# Substitution by substitution: a nanobody against a UPF0311 protein

A phenylalanine on a loop stands out at this binding site, where strands contribute more aromatic and aliphatic side chains. The target is the UPF0311 protein SAMN04487902_104264 from Bacteroidota.

Target sequence: MKKLLFTALLTALTLNVSAQSYPPKFTPELEFALQLKVTLGEAFGIDNTQHGRRTVIPITGGTFEGPLLKGTIINGGADYQLNTENRTELEAIYCIKTDDGIYIHVRNRGIIANGKDADGKPSFYFRAAPQFEAPADSKYGWLNNALFVCAPEFSSEFKGIVLNVWKVK

Starting nanobody: EVQLVESGGGLVQAGGSLGLSCSASGLTYTFYSMGWYRQAPGKQREFVARIEPDGEPNYADTVKGRFTISRDNAKNTVYLQMNSLKPEDTAVYYCSSQLLGGEEYWGQGTLVTVSS

Predicted structure:
Amino acid sequence: MKKLLFTALLTALTLNVSAQSYPPKFTPELEFALQLKVTLGEAFGIDNTQHGRRTVIPITGGTFEGPLLKGTIINGGADYQLNTENRTELEAIYCIKTDDGIYIHVRNRGIIANGKDADGKPSFYFRAAPQFEAPADSKYGWLNNALFVCAPEFSSEFKGIVLNVWKVK
Amino acid sequence: EVQLVESGGGLVQAGGSLGLSCSASGLTYTFYSMGWYRQAPGKQREFVARIEPDGEPNYADTVKGRFTISRDNAKNTVYLQMNSLKPEDTAVYYCSSQLLGGEEYWGQGTLVTVSS
């Protein structure tokens, strides 16, 4: 009787320990870094490449603003999208210029995925991870040493795309 | 070449329902908003509904609560479900597509007639 009670309690304790999840010690947080308002040119496509359809969307300008930087987007870059059946890989390559005259290179890679959720309703996923290259000795050098995530806003009022960018802490 | 083709127009009695669809060809899936406008005889073309790439809809006040816009990005198709139709909904309905602030594309229109 006493040995069975001790064994049952030990079994319950071991089951609790073995069923215990490993919660992460910390969860990464997001800190708003900047918003880009990007103006776009006429898109064009290259069908049936060895990788799928290439869609090119010229970047013609715009502005950006955040707590630590603001300025303009340089005309001449593009989003070099790769389209497959329900998935687009985006790769926007362009430069921005701060109001105090510093140029920053941007490479923004992301995924656009269309599908259906568990209820059969259309689903839409559009997220990106921009990389920045700023002069390391400028006050923008912190951009070089962080990871960022990006999500769009869609609005009929702005003729272009609005991109929100967060630093991963 | 971008082409927008509407279908589903016709004659319907007041209080009835009708579904429109618009298929786009020549568009690459990207950041296109899609929508519906209408033009009654002798009137200016007016906004009906628009849907963003992420599925966010916007409606004219005159149709809010009666019409539902939806899209299927994989098929490049936008839909307009029209319920509780009124004679004043009689118009040619045009599909539209626009790259975020860029060039607009228009269909040829489909006639909807709502009889009393």

The structures and binding outcomes here are computational estimates, and none has been measured. Residues are numbered sequentially along each chain, not by an antibody scheme, and the target's loop phenylalanine is Phe154. Each mutant is made from the baseline, the best design so far, and compared with it. All substitutions are in the binder.

## 1. p.Tyr29Phe + p.Phe31Leu

In CDR1, Tyr29 only grazes target Gln81 and Asn83, while Phe31 rests against target Ile57, Ile112, Phe126 and Ile161. Predicted affinity decreases sharply. No reliable pose emerges, so the effects of losing the hydroxyl at 29 and the ring at 31 cannot be traced. The starting design remains the baseline.

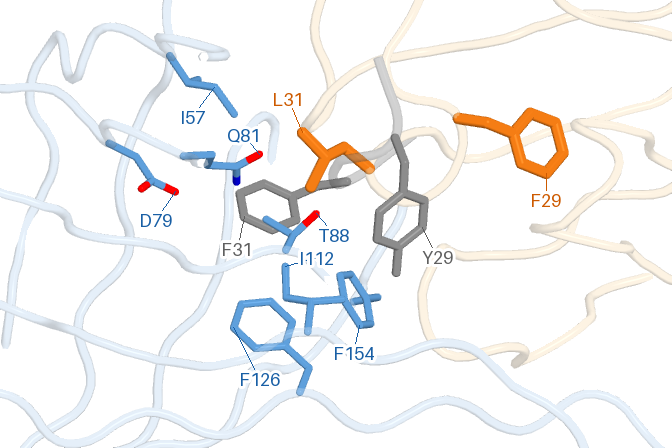
p.Tyr29Phe + p.Phe31Leu laid onto the earlier pose, with old side chains gray, new ones orange and target residues, including Ile57, Ile112 and Phe126, blue. The close-ups each come from a single predicted structure, whose polar contacts are dashed; only those that persist from model to model count as bonds in the text.

## 2. p.Thr30Ile + p.Asp54Glu

Thr30 in CDR1 brushes target Gln81, and Asp54 in CDR2 lies against target Phe124 and Phe154. The modelled interaction gets weaker, and the pair is dropped. Ile30 reaches target Ile112 and Phe124, while Glu54 keeps both aromatic partners. These contacts do not explain the decline, but they show that extra hydrophobic packing guarantees nothing.

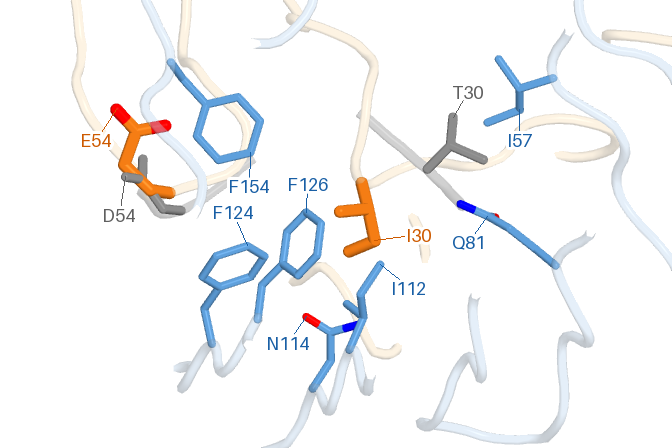
p.Thr30Ile + p.Asp54Glu with target Gln81, Ile112, Phe124 and Phe154.

## 3. p.Asp54Tyr + p.Leu99Val

Asp54 contacts the rings of target Phe124 and Phe154, and Leu99 in CDR3 just reaches target Gly41. A large decrease in predicted affinity rules this mutant out. It cannot be placed with confidence. Tyrosine may be too bulky beside the two rings, although the valine could also contribute.

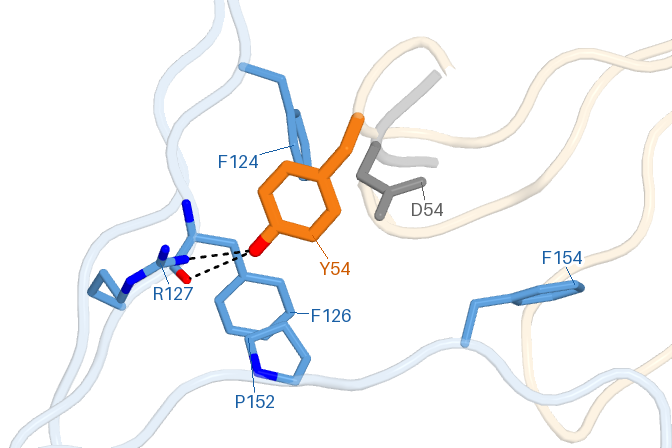
p.Asp54Tyr with target Phe124, Phe126 and Phe154.

## 4. p.Leu100Phe

Leu100 in CDR3 sits against target Phe154, Gly160 and Ile161, with a backbone-to-backbone hydrogen bond to Gly160. Predicted affinity is about the same, so leucine stays. Phe100 preserves all of this and adds target Leu40. The position seems to accept a ring without profiting from it.

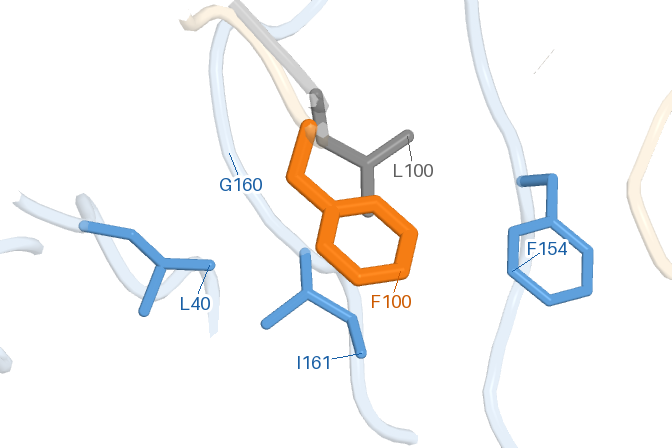
p.Leu100Phe among target Leu40, Phe154, Gly160 and Ile161.

## 5. p.Tyr29Phe + p.Phe31Tyr

This pair removes a hydroxyl from Tyr29, near target Gln81 and Asn83, and adds one to Phe31, among target Ile57, Ile112, Phe126 and Ile161. The modelled interaction gets much weaker, and the baseline stands. There is no dependable pose to inspect. The substitution shared with mutant 1, p.Tyr29Phe, is a suspect, though neither mutant isolates it.

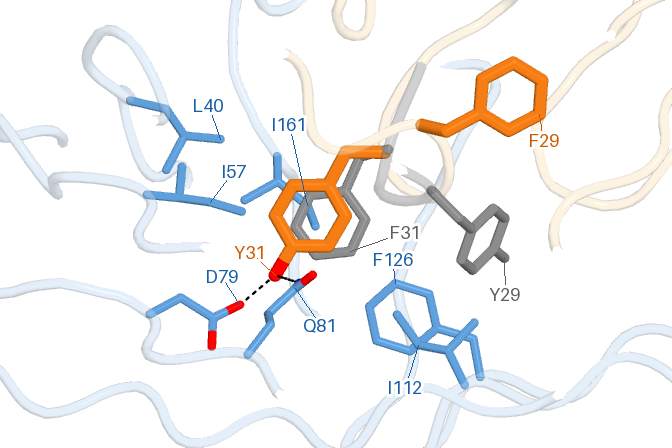
p.Tyr29Phe + p.Phe31Tyr with target Ile57, Ile112, Phe126 and Ile161.

## 6. p.Leu100Trp

A still larger ring replaces Leu100 beside target Phe154, Gly160 and Ile161. Predicted affinity hardly moves, and leucine is retained. Trp100 keeps those neighbours but loses the backbone hydrogen bond. Binder Phe31 trades target Phe126 and Ile161 for Gln81, while binder Thr30 and Leu99 pick up target Asn114 and Ile57, respectively. Gains and losses plausibly cancel.

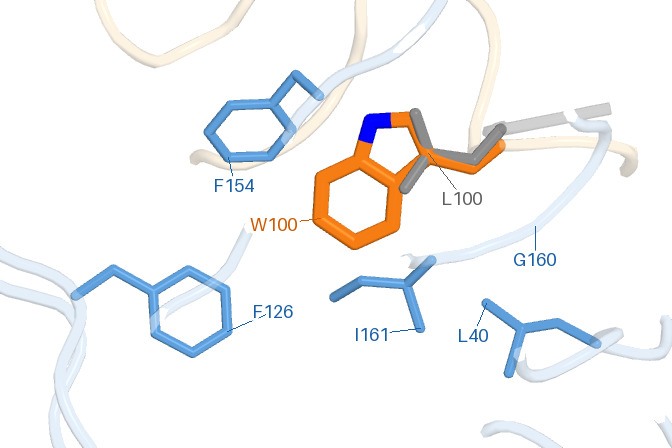
p.Leu100Trp with target Leu40, Phe126, Phe154 and Ile161.

## 7. p.Gly101Asn

Gly101 in CDR3 makes only glancing contact with target Lys159 and Gly160. Predicted affinity increases, and this mutant becomes the baseline. Asn101 settles against target Leu40, as does binder Leu100, which leaves target Phe154. Binder Thr30 gains a hydrogen bond to target Gln81, and framework Asp72 gains a salt bridge to target Lys116. Replacing flexible glycine may steady the loop as well as add contact surface.

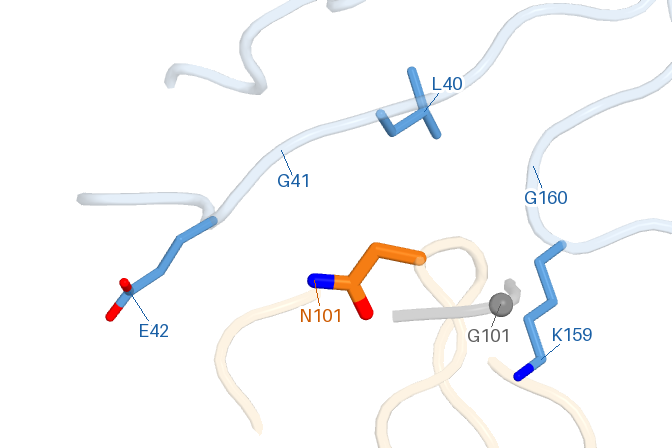
p.Gly101Asn with target Leu40, Gly41, Lys159 and Gly160.

## 8. p.Tyr29Phe

In the new baseline, Tyr29 lies against target Ala43 and Ile57 and hydrogen-bonds to the backbone of target Gly41. The modelled interaction becomes far weaker, so tyrosine stays. Phe29 holds no lasting contact. CDR1 makes other contacts, including Phe31 with target Ile57 and Leu90, but the bonds to target Gln81 and Lys116 disappear. Since only a hydroxyl is removed, that group probably anchors the ring in place.

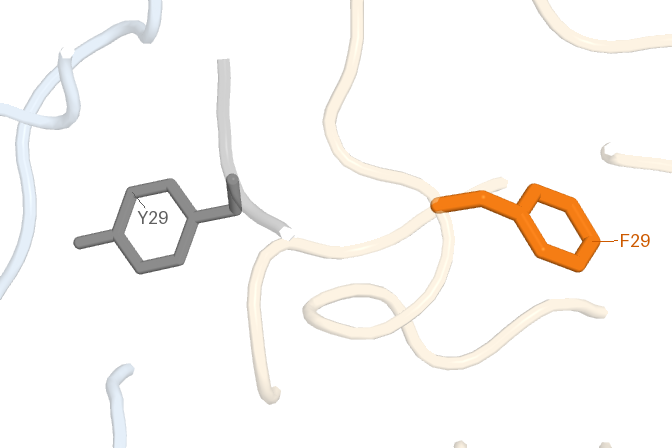
p.Tyr29Phe, with the old binder laid onto the new pose and no target residue near enough to draw.

## 9. p.Asp54Pro

Asp54 still leans on target Phe124 and Phe154. With proline, predicted affinity decreases, and the substitution is discarded. Pro54 touches both rings, but the salt bridge between binder Asp72 and target Lys116 is lost. A second proline directly after binder Pro53 may constrain CDR2 unfavorably.

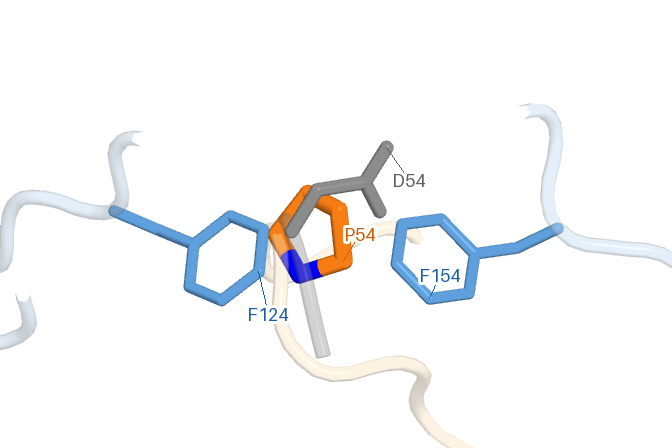
p.Asp54Pro beside target Phe124 and Phe154.

## 10. p.Thr28Ser + p.Thr30Ser

Each threonine gives up a methyl group: Thr28, which contacts target Ala43, and Thr30, which hydrogen-bonds to target Gln81. The modelled interaction gets stronger, and both serines join Asn101 in the baseline. Ser30 keeps the hydrogen bond, while Ser28 only skims target Ala43 and Thr55. The contacts offer no clear explanation, though unbranched side chains might let CDR1 sit more comfortably.

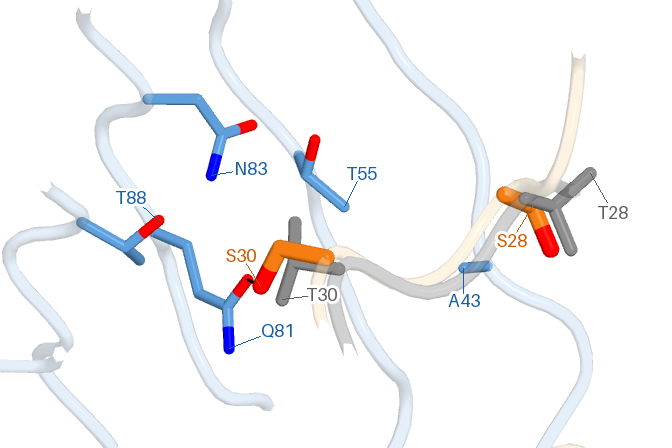
p.Thr28Ser + p.Thr30Ser with target Ala43, Thr55 and Gln81.

## 11. p.Glu56Asp

Glu56 in CDR2 has no consistent partner on the target. Predicted affinity is essentially unchanged, and so glutamate stays. Asp56 has no partner either, which probably explains the indifference. A hydrogen bond from binder Arg50 to target Ser156 is lost at little apparent cost.

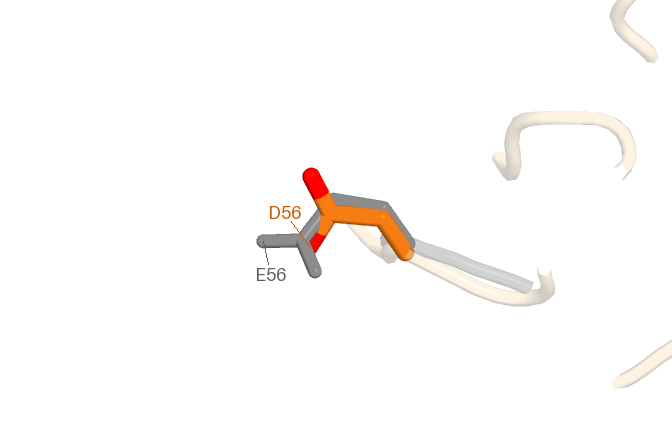
p.Glu56Asp, with no target residue close enough to show.

## 12. p.Gln98Asp + p.Leu100Phe

Gln98 in CDR3 makes no stable target contact, while Leu100 touches target Leu40 and Ile161 and bonds to the backbone of target Gly160. Predicted affinity decreases greatly, and neither substitution is kept. Phe100 retains those contacts and Asp98 gains none, but the binder shifts, breaking the hydrogen bonds from Tyr29 and Ser30 to target Gly41 and Gln81. Phe100 is neutral in mutant 4, which casts suspicion on the aspartate, although that comparison uses a different baseline.

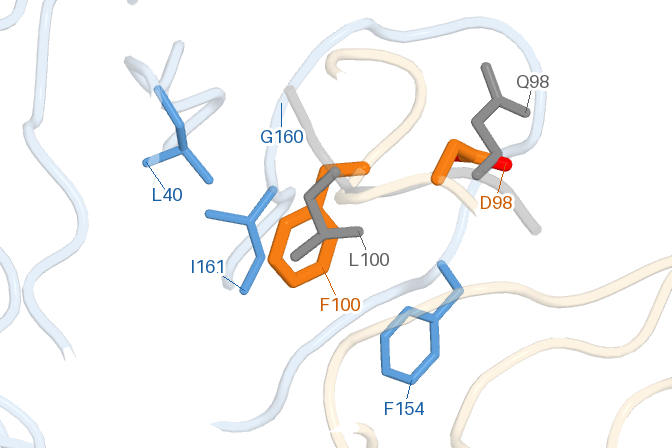
p.Gln98Asp + p.Leu100Phe with target Leu40, Phe154, Gly160 and Ile161.

## 13. p.Tyr29Phe + p.Leu100Ser

Tyr29 engages target Gly41, Ala43 and Ile57, and Leu100 engages target Leu40, Gly160 and Ile161. The result is a weaker modelled interaction, leaving the baseline as it is. In a shifted pose, Phe29 disengages and Ser100 hydrogen-bonds to the backbone of target Leu40. New bonds from binder Gly26 to target Arg53, and from Ser28 to target Gln81 and Asn83, may explain why the setback is milder than in mutant 8.

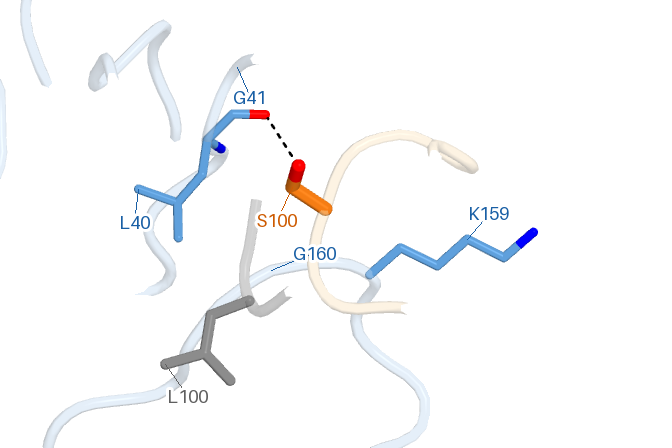
p.Leu100Ser near target Leu40, Gly41 and Gly160, with the old binder laid onto the new pose.

## 14. p.Phe31Ile + p.Glu52Met

Phe31 now contacts target Ile112, Phe126, Phe154 and Ile161, and Glu52 in CDR2 also meets target Phe154. Predicted affinity increases, and both substitutions enter the baseline. Ile31 fits against target Ile112, Phe124 and Phe154, while Met52 covers target Phe154 and Ser155. The hydrogen bonds to target Gln81 and Ser156 are lost. Methionine plausibly suits an aromatic neighbour better than a carboxylate, which is costly to strip of water, but neither substitution is tested alone.

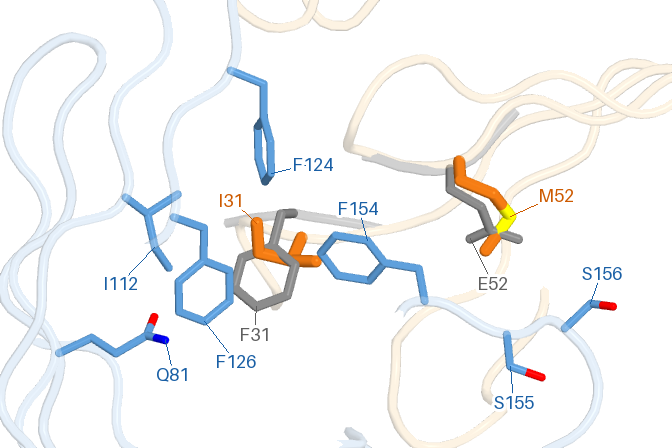
p.Phe31Ile + p.Glu52Met with target Ile112, Phe124, Phe154 and Ser155.

## 15. p.Tyr29Asp + p.Glu103Ala

Tyr29 nestles against target Leu40, Ala43 and Ile57 while bonding to the Gly41 backbone. Glu103 in CDR3 lies near the like charge of target Glu42. The modelled interaction gets much weaker, and the mutant is set aside. The binder moves, with Asp29 scarcely reaching target Ala43 and Ala103 making no steady contact. Losing the tyrosine likely outweighs any relief of charge repulsion.

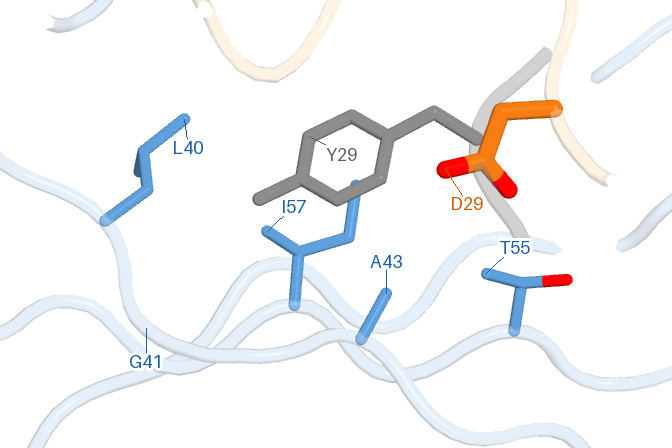
p.Tyr29Asp with target Leu40, Gly41, Ala43 and Ile57.

## 16. p.Tyr29Ile + p.Pro53Val

Tyr29 has the same partners, target Leu40, Gly41, Ala43 and Ile57, and Pro53 in CDR2 rests on target Phe124 and Phe154. Predicted affinity decreases steeply, so the baseline holds. No trustworthy pose is found. Isoleucine cannot make a side-chain hydrogen bond, and valine may loosen CDR2, so either could be responsible.

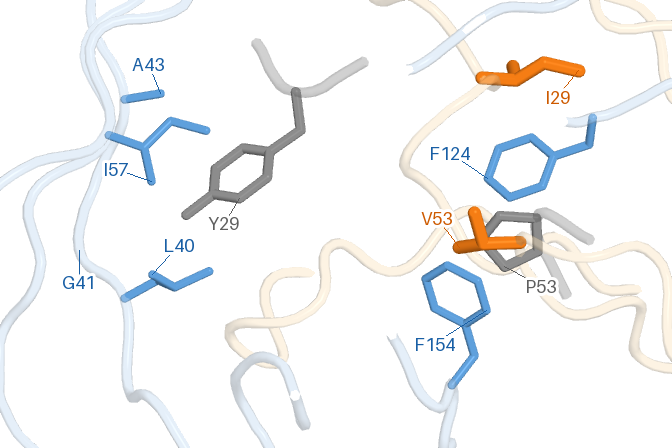
p.Tyr29Ile + p.Pro53Val laid onto the earlier pose, with target Gly41, Ile57, Phe124 and Phe154.

## 17. p.Asn101Glu

Asn101 touches target Leu40 and, in this baseline, hydrogen-bonds to the backbone of target Gly41. The modelled interaction is far weaker with glutamate, and asparagine stays. Glu101 lies against target Lys159 in an altered pose, where binder Tyr29 loses target Gly41, Ala43 and Ile57. The longer, charged side chain cannot donate a hydrogen bond and may be drawn toward the lysine.

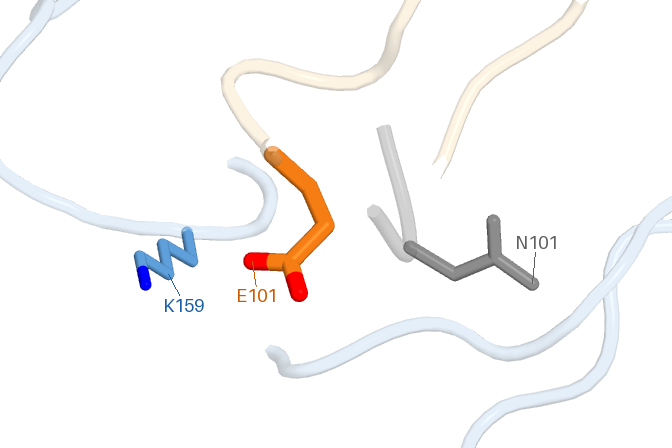
p.Asn101Glu near target Lys159, with the old binder laid onto the new pose.

## What this target wants from a binder

The best design is mutant 14, which carries p.Thr28Ser + p.Thr30Ser + p.Phe31Ile + p.Glu52Met + p.Gly101Asn. Its predicted affinity is far higher than that of the starting nanobody, and its interface is modelled with confidence.

Final sequence: EVQLVESGGGLVQAGGSLGLSCSASGLSYSIYSMGWYRQAPGKQREFVARIMPDGEPNYADTVKGRFTISRDNAKNTVYLQMNSLKPEDTAVYYCSSQLLNGEEYWGQGTLVTVSS

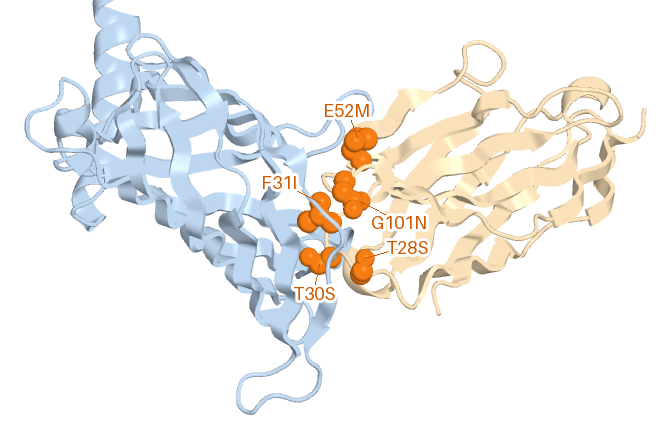
The whole final complex, with the target pale blue, the binder pale orange and side chains that differ from the start as orange spheres.

The predictions favor a binder that holds two patches. Around target Leu40 and Gly41, they favor tyrosine at binder position 29 and asparagine at 101, both combining packing with a hydrogen bond to the target backbone. Position 100 suits a hydrophobic side chain: leucine suffices, and larger rings bring no clear gain.

Around target Ile112, Phe124 and Phe154, they favor the nonpolar pair Ile31 and Met52, alongside the original Pro53 and Asp54. Serines at binder positions 28 and 30 are likewise supported only as a pair. Framework Asn73 hydrogen-bonds to target Asn114, though its importance is untested.

Above all, the predictions argue against replacing binder Tyr29, since every mutant lacking it fares worse. They also disfavor glutamate at 101 and proline at 54 and, less certainly because the evidence comes from paired substitutions, larger residues at 54 and aspartate at 98.